The target is a polyketide cyclase. The site of interest spans helices, strands and loops, and it mixes hydrophobic side chains with several charged ones, most of them acidic.

Target sequence: MASESRHLSVHVDRPVAAVYAFAADPANLPRWAPGLGSSVTLVDGEWFVETPEGPARLTFAPRNEYGVLDHEVVTPAGETVYVPLRVIADGPGCEVVFTLRRSPGMTDVDFARDAELVSDDLARLKRVLETTTA

The starting design is a minibinder of 67 residues: HANDTPLELLARLKREMEAAAEDFRRRAREARRSGDSGPGRFLSARWFFFHANGAYAEQLDYVERNR

The two are predicted to dock like this:
Amino acid sequence: MASESRHLSVHVDRPVAAVYAFAADPANLPRWAPGLGSSVTLVDGEWFVETPEGPARLTFAPRNEYGVLDHEVVTPAGETVYVPLRVIADGPGCEVVFTLRRSPGMTDVDFARDAELVSDDLARLKRVLETTTA
Amino acid sequence: HANDTPLELLARLKREMEAAAEDFRRRAREARRSGDSGPGRFLSARWFFFHANGAYAEQLDYVERNR
């Protein structure tokens, strides 16, 4: 059975290359995803986020020309969580698309809450990018 | 909650962050016990925890700057 997905998006009135470069750098997370950014650290060339179960490793897809910002979070138990994120041309600007997937057993309340949180982060990303000179 | 003082808000956000952390741990224990490591269970607990932790951290910083 295919899992339910929501594609949450925002339009950013800035060139794809600029939006991609900003979002691809985990050091920028505090500027648009402050909760996540407060727990992001760089240790020996690898990025980590803190969880109540220990540090989880954050790895972005290799730098590419296709707007792919998909990333993996490797949990302390060694499990991989895949997070799709894309920057897609939209006229002179772009659309940033986050694919939120509902897994088996996720409640409607949890799924809706996650969607709101993702939408809030996307709105912050838009605001930060559109208020800087680039 | 719109009328909370900064210290009252800080205390509330701390409680919410602690509850989110416990929910995260509970889901991790359930996943290990059942062998169910579905990404959505971990992602849901992680998103909620990260945002709750972030809100607490921001308010703590505000209170410390304005004490």

All the structures and outcomes described here are computed, with each design judged at its predicted interface, and none is measured. Each round makes changes to the incumbent, the best design so far. Changes are always in the binder, and target residues are labelled as such.

## Round 1: F49L and G54Y

The changes F49L and G54Y are predicted to weaken binding. Both lie in the binder's second helix, where one removes an aromatic ring and the other adds one. Neither the starting design nor this variant can be placed reliably on the target, so contacts cannot explain the result.

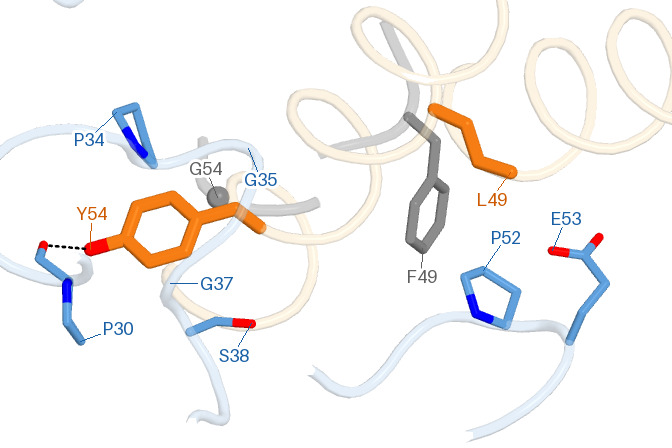
F49L and G54Y are shown with target P30, P34, G35, S38 and P52, with old side chains in gray, new ones in orange and target residues in blue. Throughout, dashed lines are the polar contacts of just the one model drawn; the text goes by what most predictions agree on, which may be fewer bonds.

## Round 2: F24I and R41K

Together, F24I and R41K are disfavored by the calculation. The first keeps a position in the first helix hydrophobic, and the second preserves a positive charge in the second helix. The binder's placement remains uncertain, and the starting design stays.

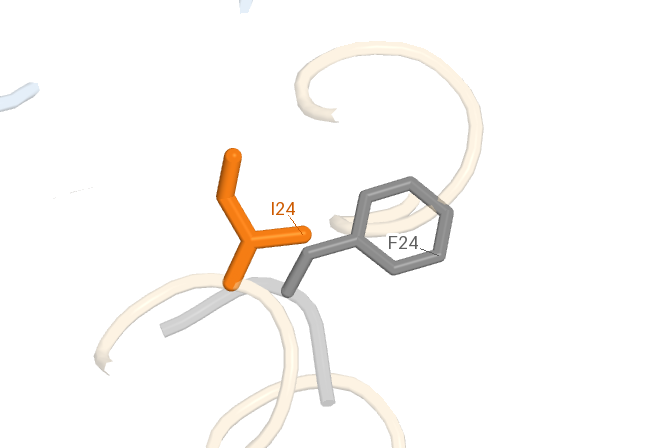
F24I is shown with the old binder overlaid on the new pose and no target residue near enough to draw.

## Round 3: R41P and F49L

With R41P and F49L, the design is expected to be a weaker binder. Proline lacks a backbone amide hydrogen and can disturb a helix, which may matter here in the second helix. There is no dependable interface against which to check that idea.

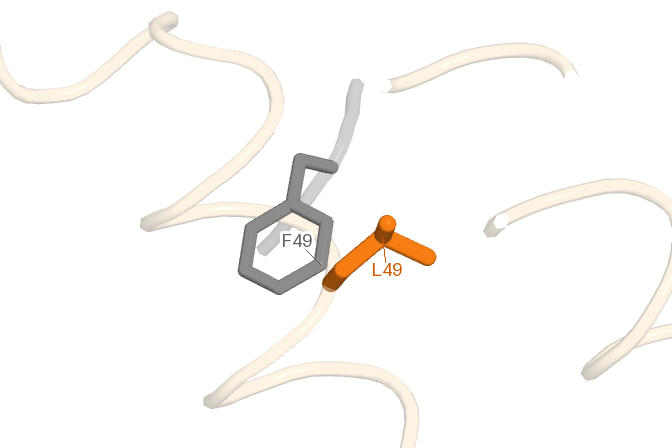
F49L is shown with the old binder superimposed on the new pose, without any target residue in drawing range.

## Round 4: A21M and S37D

The pair A21M and S37D is predicted to be deleterious. It lengthens a side chain in the first helix and puts a negative charge in a loop. The model again settles on no clear binding arrangement, leaving the cause open.

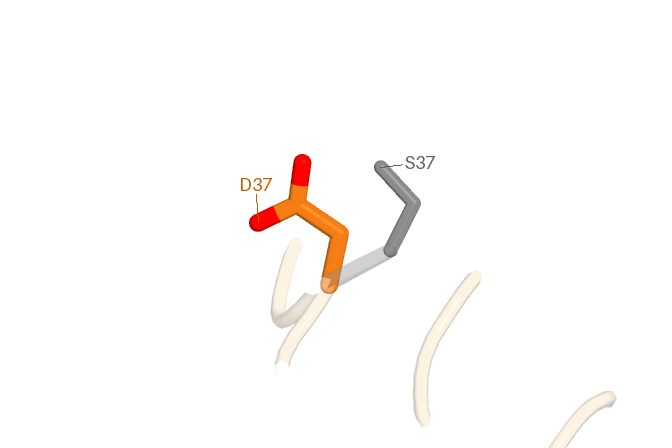
S37D appears with the old binder laid over the new pose and no target residue close enough to show.

## Round 5: S37Y and W47N

Combining S37Y with W47N makes the design less likely to bind, by the model. The loop gains an aromatic ring, while the second helix trades one for a small amide. Losing tryptophan's broad surface could be costly, but no trustworthy contacts are available to show it.

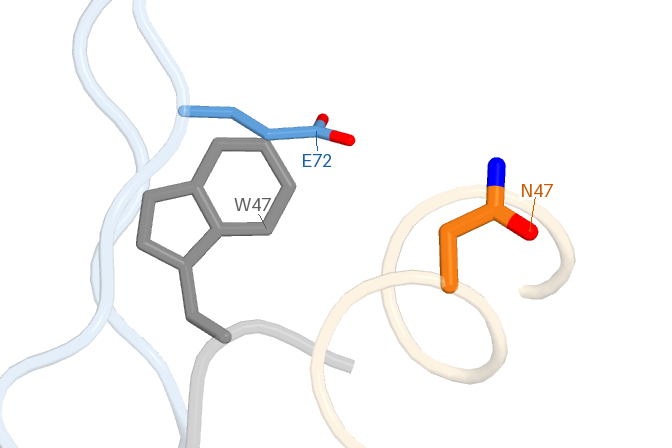
W47N is shown with target E72, with the old binder overlaid on the new pose.

## Round 6: F49W and H51I

F49W and H51I are jointly disfavored by the calculation. In the second helix, one aromatic side chain grows and a polar ring gives way to a branched hydrocarbon. The binding arrangement is still unresolved, and the starting design remains the incumbent.

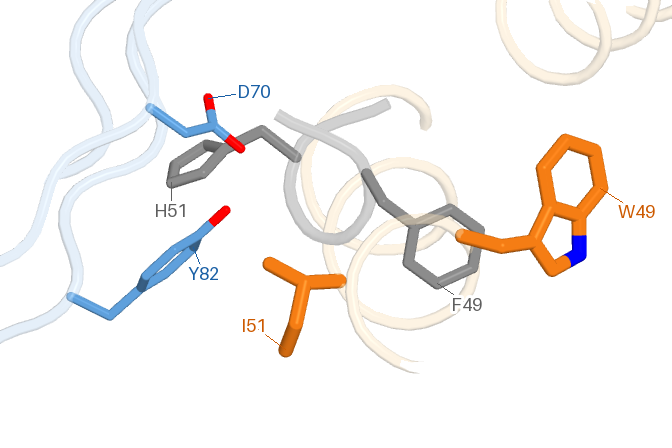
F49W and H51I are shown with target D70 and Y82, with the old binder superimposed on the new pose.

## Round 7: F48S and F49W

The changes F48S and F49W are predicted to strengthen binding. The binder now takes a well-defined position on the target. Its W49 lies against target T51 and P52 and hydrogen-bonds to the backbone of target E50, while its S48 only grazes target D114 and L117.

Tryptophan offers both a flat surface and a hydrogen-bond donor, which plausibly suits this stretch of the target. Yet F49W also appears in round 6, so its partner matters: removing F48 may relieve crowding, keeping H51 may be important, or both. The two changes are carried forward in the new incumbent.

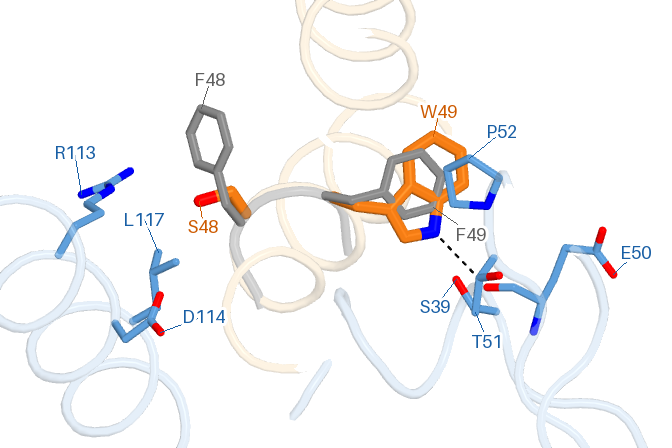
F48S and F49W are shown with target E50, T51, P52, D114 and L117.

## Round 8: F24A and R25A

With F24A and R25A, the design is expected to be a much weaker binder. In the incumbent's first helix, F24 rests against target T51, P52 and E53, and R25 also meets target P52. The variant loses its reliable placement. Two alanines probably leave too little surface to cover this target loop, although their separate costs are unknown.

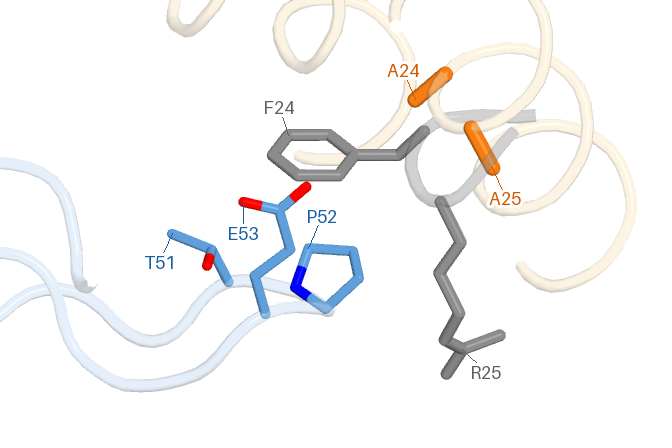
F24A and R25A are shown with target T51, P52 and E53.

## Round 9: F42D and F50Y

F42D with F50Y is predicted to be strongly deleterious. Before the changes, binder F42 contacts target T75, and binder F50 sits against target G35, L36, S39, V49 and T51. Afterward, the model cannot place the binder with confidence. Both changes add polarity to the contact face of the second helix, and burying a charge or a hydroxyl without a partner is a possible penalty.

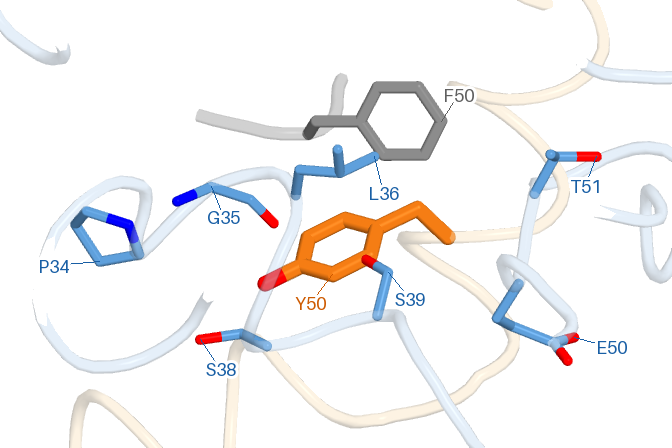
F50Y is shown with target G35, L36, S39 and T51, with the variant overlaid on the earlier design's pose.

## Round 10: W47L and H51Y

W47L and H51Y make the design far less likely to bind, by the model. The incumbent's W47 packs against target F98, D114 and V118, while its H51 touches target L117 and hydrogen-bonds to target D121. The variant has no dependable binding arrangement. Leucine may underfill the space left by tryptophan, and tyrosine may be too long to reproduce histidine's hydrogen bond. The round 7 design stays.

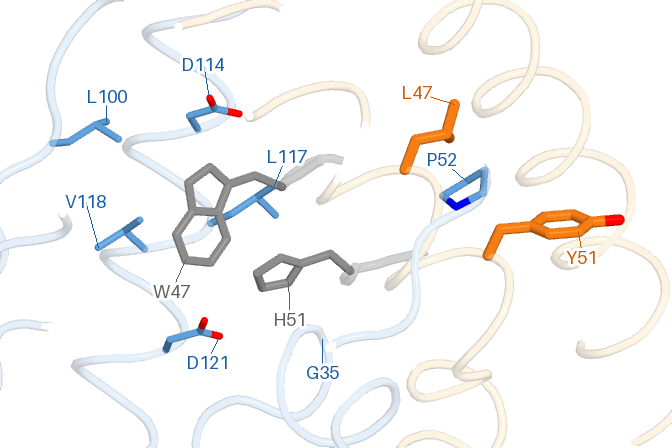
W47L and H51Y are shown with target L100, D114, L117, V118 and D121, with the variant laid over the earlier design's pose.

## Round 11: R46Q and F50G

The pair R46Q and F50G is strongly favored by the calculation. Binder R46 only brushes target V73, whereas Q46 hydrogen-bonds to the backbones of target L36 and E50 and packs against target L36 and T51. Binder G50 gives up the phenylalanine's packing and keeps just faint contact with target P34, G35 and S38.

The whole binder also shifts. Its R41 gains a hydrogen bond to the backbone of target P104, its F42 reaches target T51 and V73, and its A28 draws back from target E53. One reading is that removing the ring lets the second helix settle where glutamine's amide, both a donor and an acceptor, can meet the target backbone. The credit belongs to the pair, and both changes enter the incumbent.

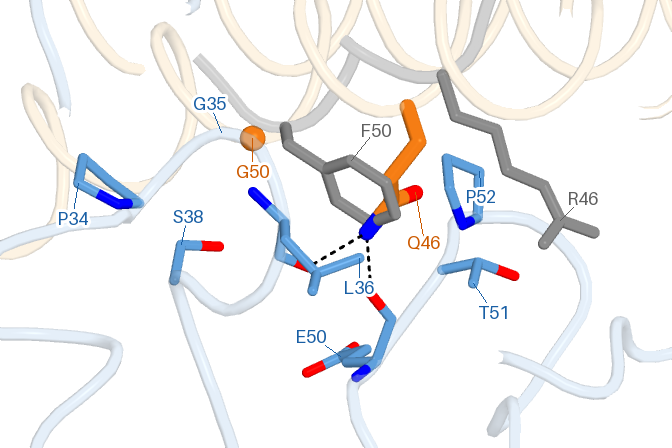
R46Q and F50G are shown with target P34, G35, L36, S38, E50 and T51.

## Round 12: A28M and G38V

Adding A28M and G38V is predicted to be beneficial. In the first helix, M28 has only marginal contact with target E53, just as alanine does. In the second, V38 packs against target E79, where glycine makes no consistent contact.

Elsewhere, binder R32 gains a salt bridge with target E79, and binder H51 meets target P34. Hydrogen bonds from binder S37 to target E79 and from the binder's R41 backbone to target S103 disappear. The added packing and charge pairing may outweigh those losses, though neither change is tested alone. Both are carried forward.

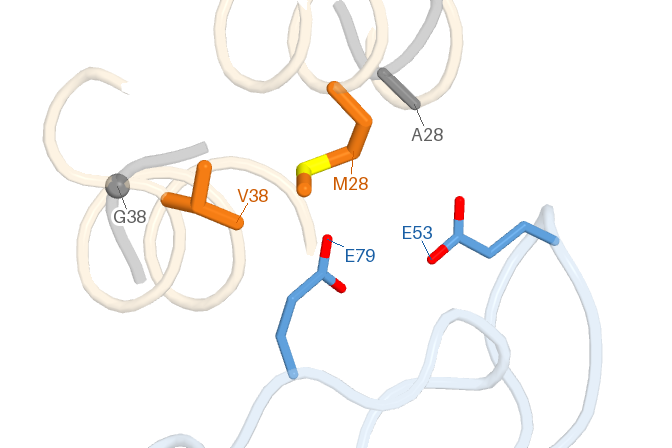
A28M and G38V are shown with target E53 and E79.

## Round 13: L43I and H51D

L43I and H51D are predicted to weaken binding greatly. Binder L43 contacts target V81 and V83, but I43 reaches only the first. Binder D51 still touches target L117, yet loses histidine's packing with target P34 and its hydrogen bonds to target D121 and the L117 backbone. Binder Q46 also loses packing with target L36, as does binder W47 with target L100 and D114. Repulsion between the new aspartate and target D121 is a likely contributor, and neither change is kept.

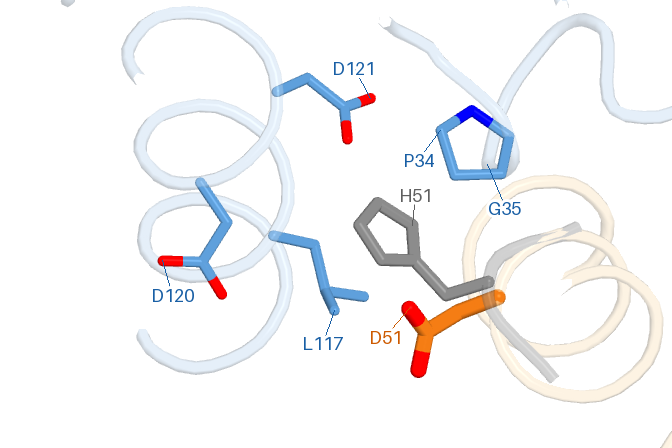
H51D is shown with target P34, G35, L117, D120 and D121.

## Round 14: V38R and W49Y

A design carrying V38R and W49Y is expected to be a far weaker binder. At binder position 38, contact moves from target E79 to target P104. Binder Y49 retains target T51 and P52 but loses E50.

Some packing appears elsewhere, including binder M28 against target E53. However, the salt bridge from binder R32 to target E79 breaks, and binder F42 and Q46 lose packing with target V81 and L36, respectively. This suggests a poorer fit across the interface, and the incumbent stands.

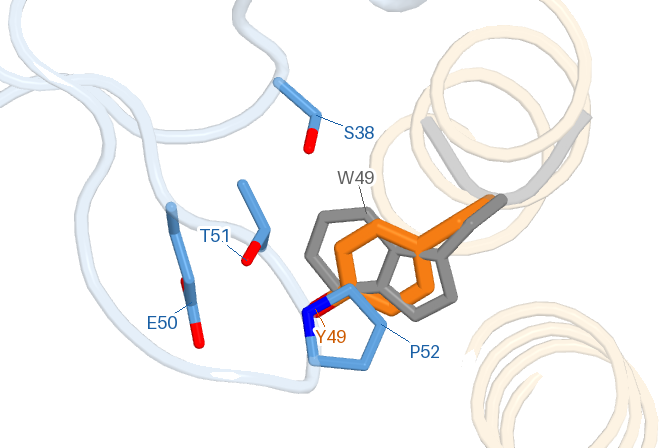
W49Y is shown with target S38, E50, T51 and P52.

## Round 15: D36N and G54S

The pair D36N and G54S is predicted to be neutral. Binder loop position 36 skims target P104 with either side chain. In the second helix, S54 packs against target P34, where glycine only grazes target P34 and S38, and binder H51 adds contact with target D120. Extra contacts therefore need not improve a prediction. These positions seem to tolerate modest changes, but the incumbent is retained.

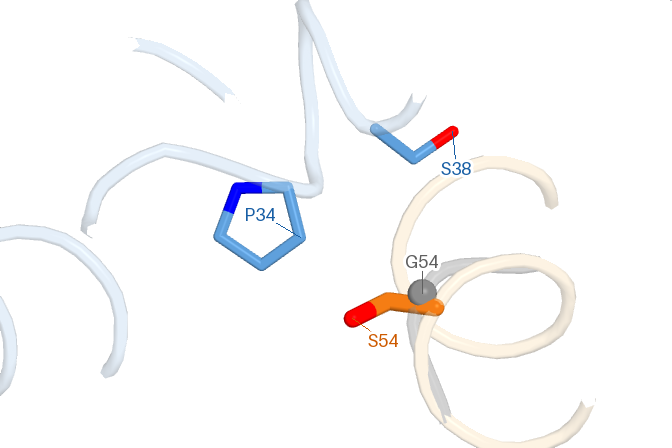
G54S is shown with target P34 and S38.

## Round 16: G40Y and W49Y

G40Y with W49Y is heavily disfavored by the calculation. Binder Y40 packs against target R101 and S103, where glycine hardly reaches the latter. Binder Y49 hydrogen-bonds to target E50 and keeps target P52, but gives up tryptophan's packing with target E50 and T51.

Binder R32 again loses its salt bridge to target E79, while binder Q46 and H51 lose packing with target L36 and P34, respectively. Both variants containing W49Y fare badly, which casts suspicion on it, but each also adds a bulky residue near the start of the second helix.

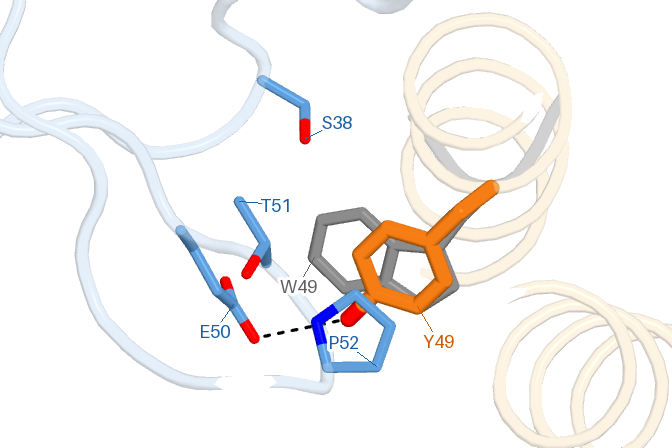
W49Y is drawn alongside target S38, E50, T51 and P52.

## Round 17: R41V and W49F

R41V and W49F leave the design less likely to bind, by the model. Binder V41 cannot make arginine's side-chain hydrogen bond to the backbone of target P104, and it only brushes target S103. Binder F49 meets the same target residues as tryptophan: E50, T51 and P52. The lost hydrogen bond is the more visible explanation, although the smaller ring may also contribute.

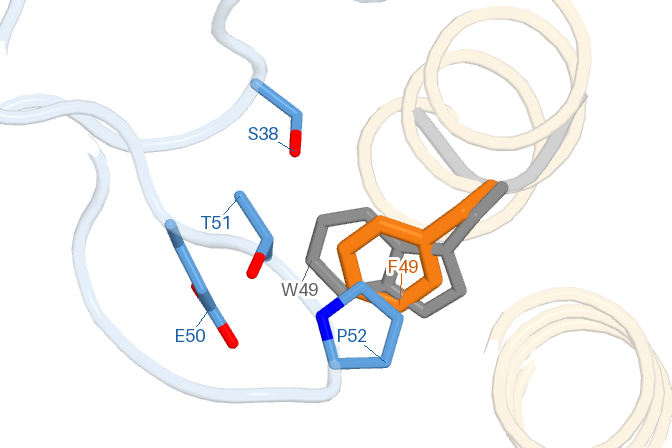
W49F is shown with target S38, E50, T51 and P52.

## Round 18: F42Y and L43M

The changes F42Y and L43M are predicted to be deleterious. Both binder positions keep their partners, with 42 against target T51, V73, T75 and V81, and 43 against target V81 and V83. Binder M28 and S37 gain packing with target E53 and P104, respectively, but binder Q46 loses its packing with target L36 and its hydrogen bond to that residue's backbone. The longer side chains may nudge the second helix enough to disturb this nearby interaction. Neither is kept.

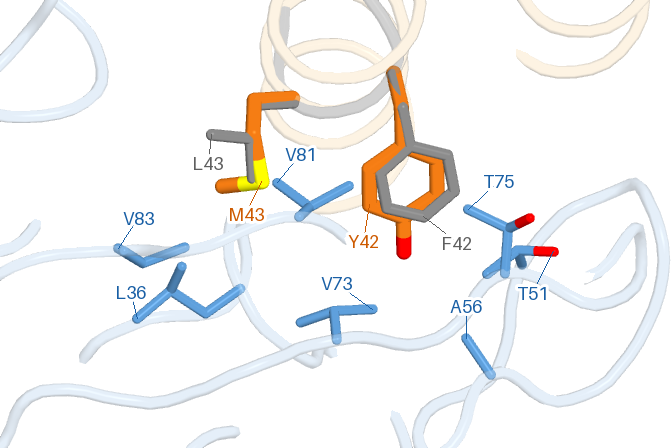
F42Y and L43M are shown with target L36, T51, V73, T75, V81 and V83.

## The final design and its interface

The best design overall is the round 12 incumbent, which carries A28M, G38V, R46Q, F48S, F49W and F50G. It is expected to be a much stronger binder than the starting design, and its interface is predicted with confidence.

Final sequence: HANDTPLELLARLKREMEAAAEDFRRRMREARRSGDSVPGRFLSAQWSWGHANGAYAEQLDYVERNR

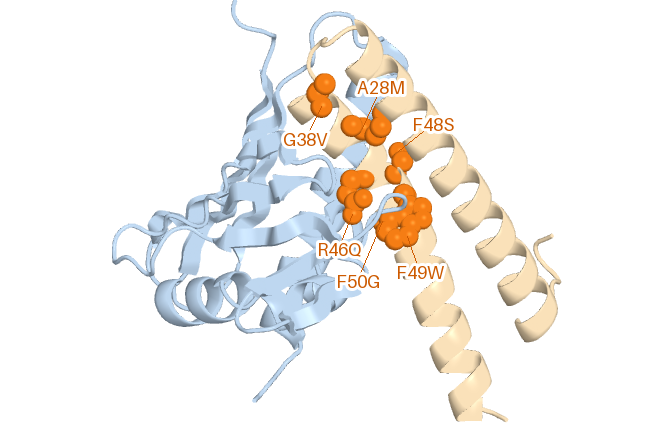
The final complex is shown with the target in pale blue, the binder in pale orange and the side chains that differ from the start as orange spheres.

Against this target, the predictions favor a second helix with closely fitted hydrophobic side chains. Binder F42 and L43 cover the target's strand surface around V73, V81 and V83, and binder W47 reaches target F98, L100, L117 and V118. The target loop around P52 is met by binder W49, with support from F24 and R25 in the first helix.

The favored polar residues have specific partners. Binder Q46 hydrogen-bonds to the target backbone at L36 and E50, binder R41 to the target backbone at P104, and binder H51 to target D121. Salt bridges join binder R32 to target E53 and E79, and binder E58 to target R124, though no round changes either binder residue.

Because changes come in pairs, the preferences are best read as combinations: in the binder, a small residue at 48 with tryptophan at 49, glycine at 50 with glutamine at 46, and valine at 38 with methionine at 28. The predictions disfavor variants that trim binder positions 24 and 25, shrink either tryptophan, put an acid at 42 or 51, or add a large side chain at 38 or 40.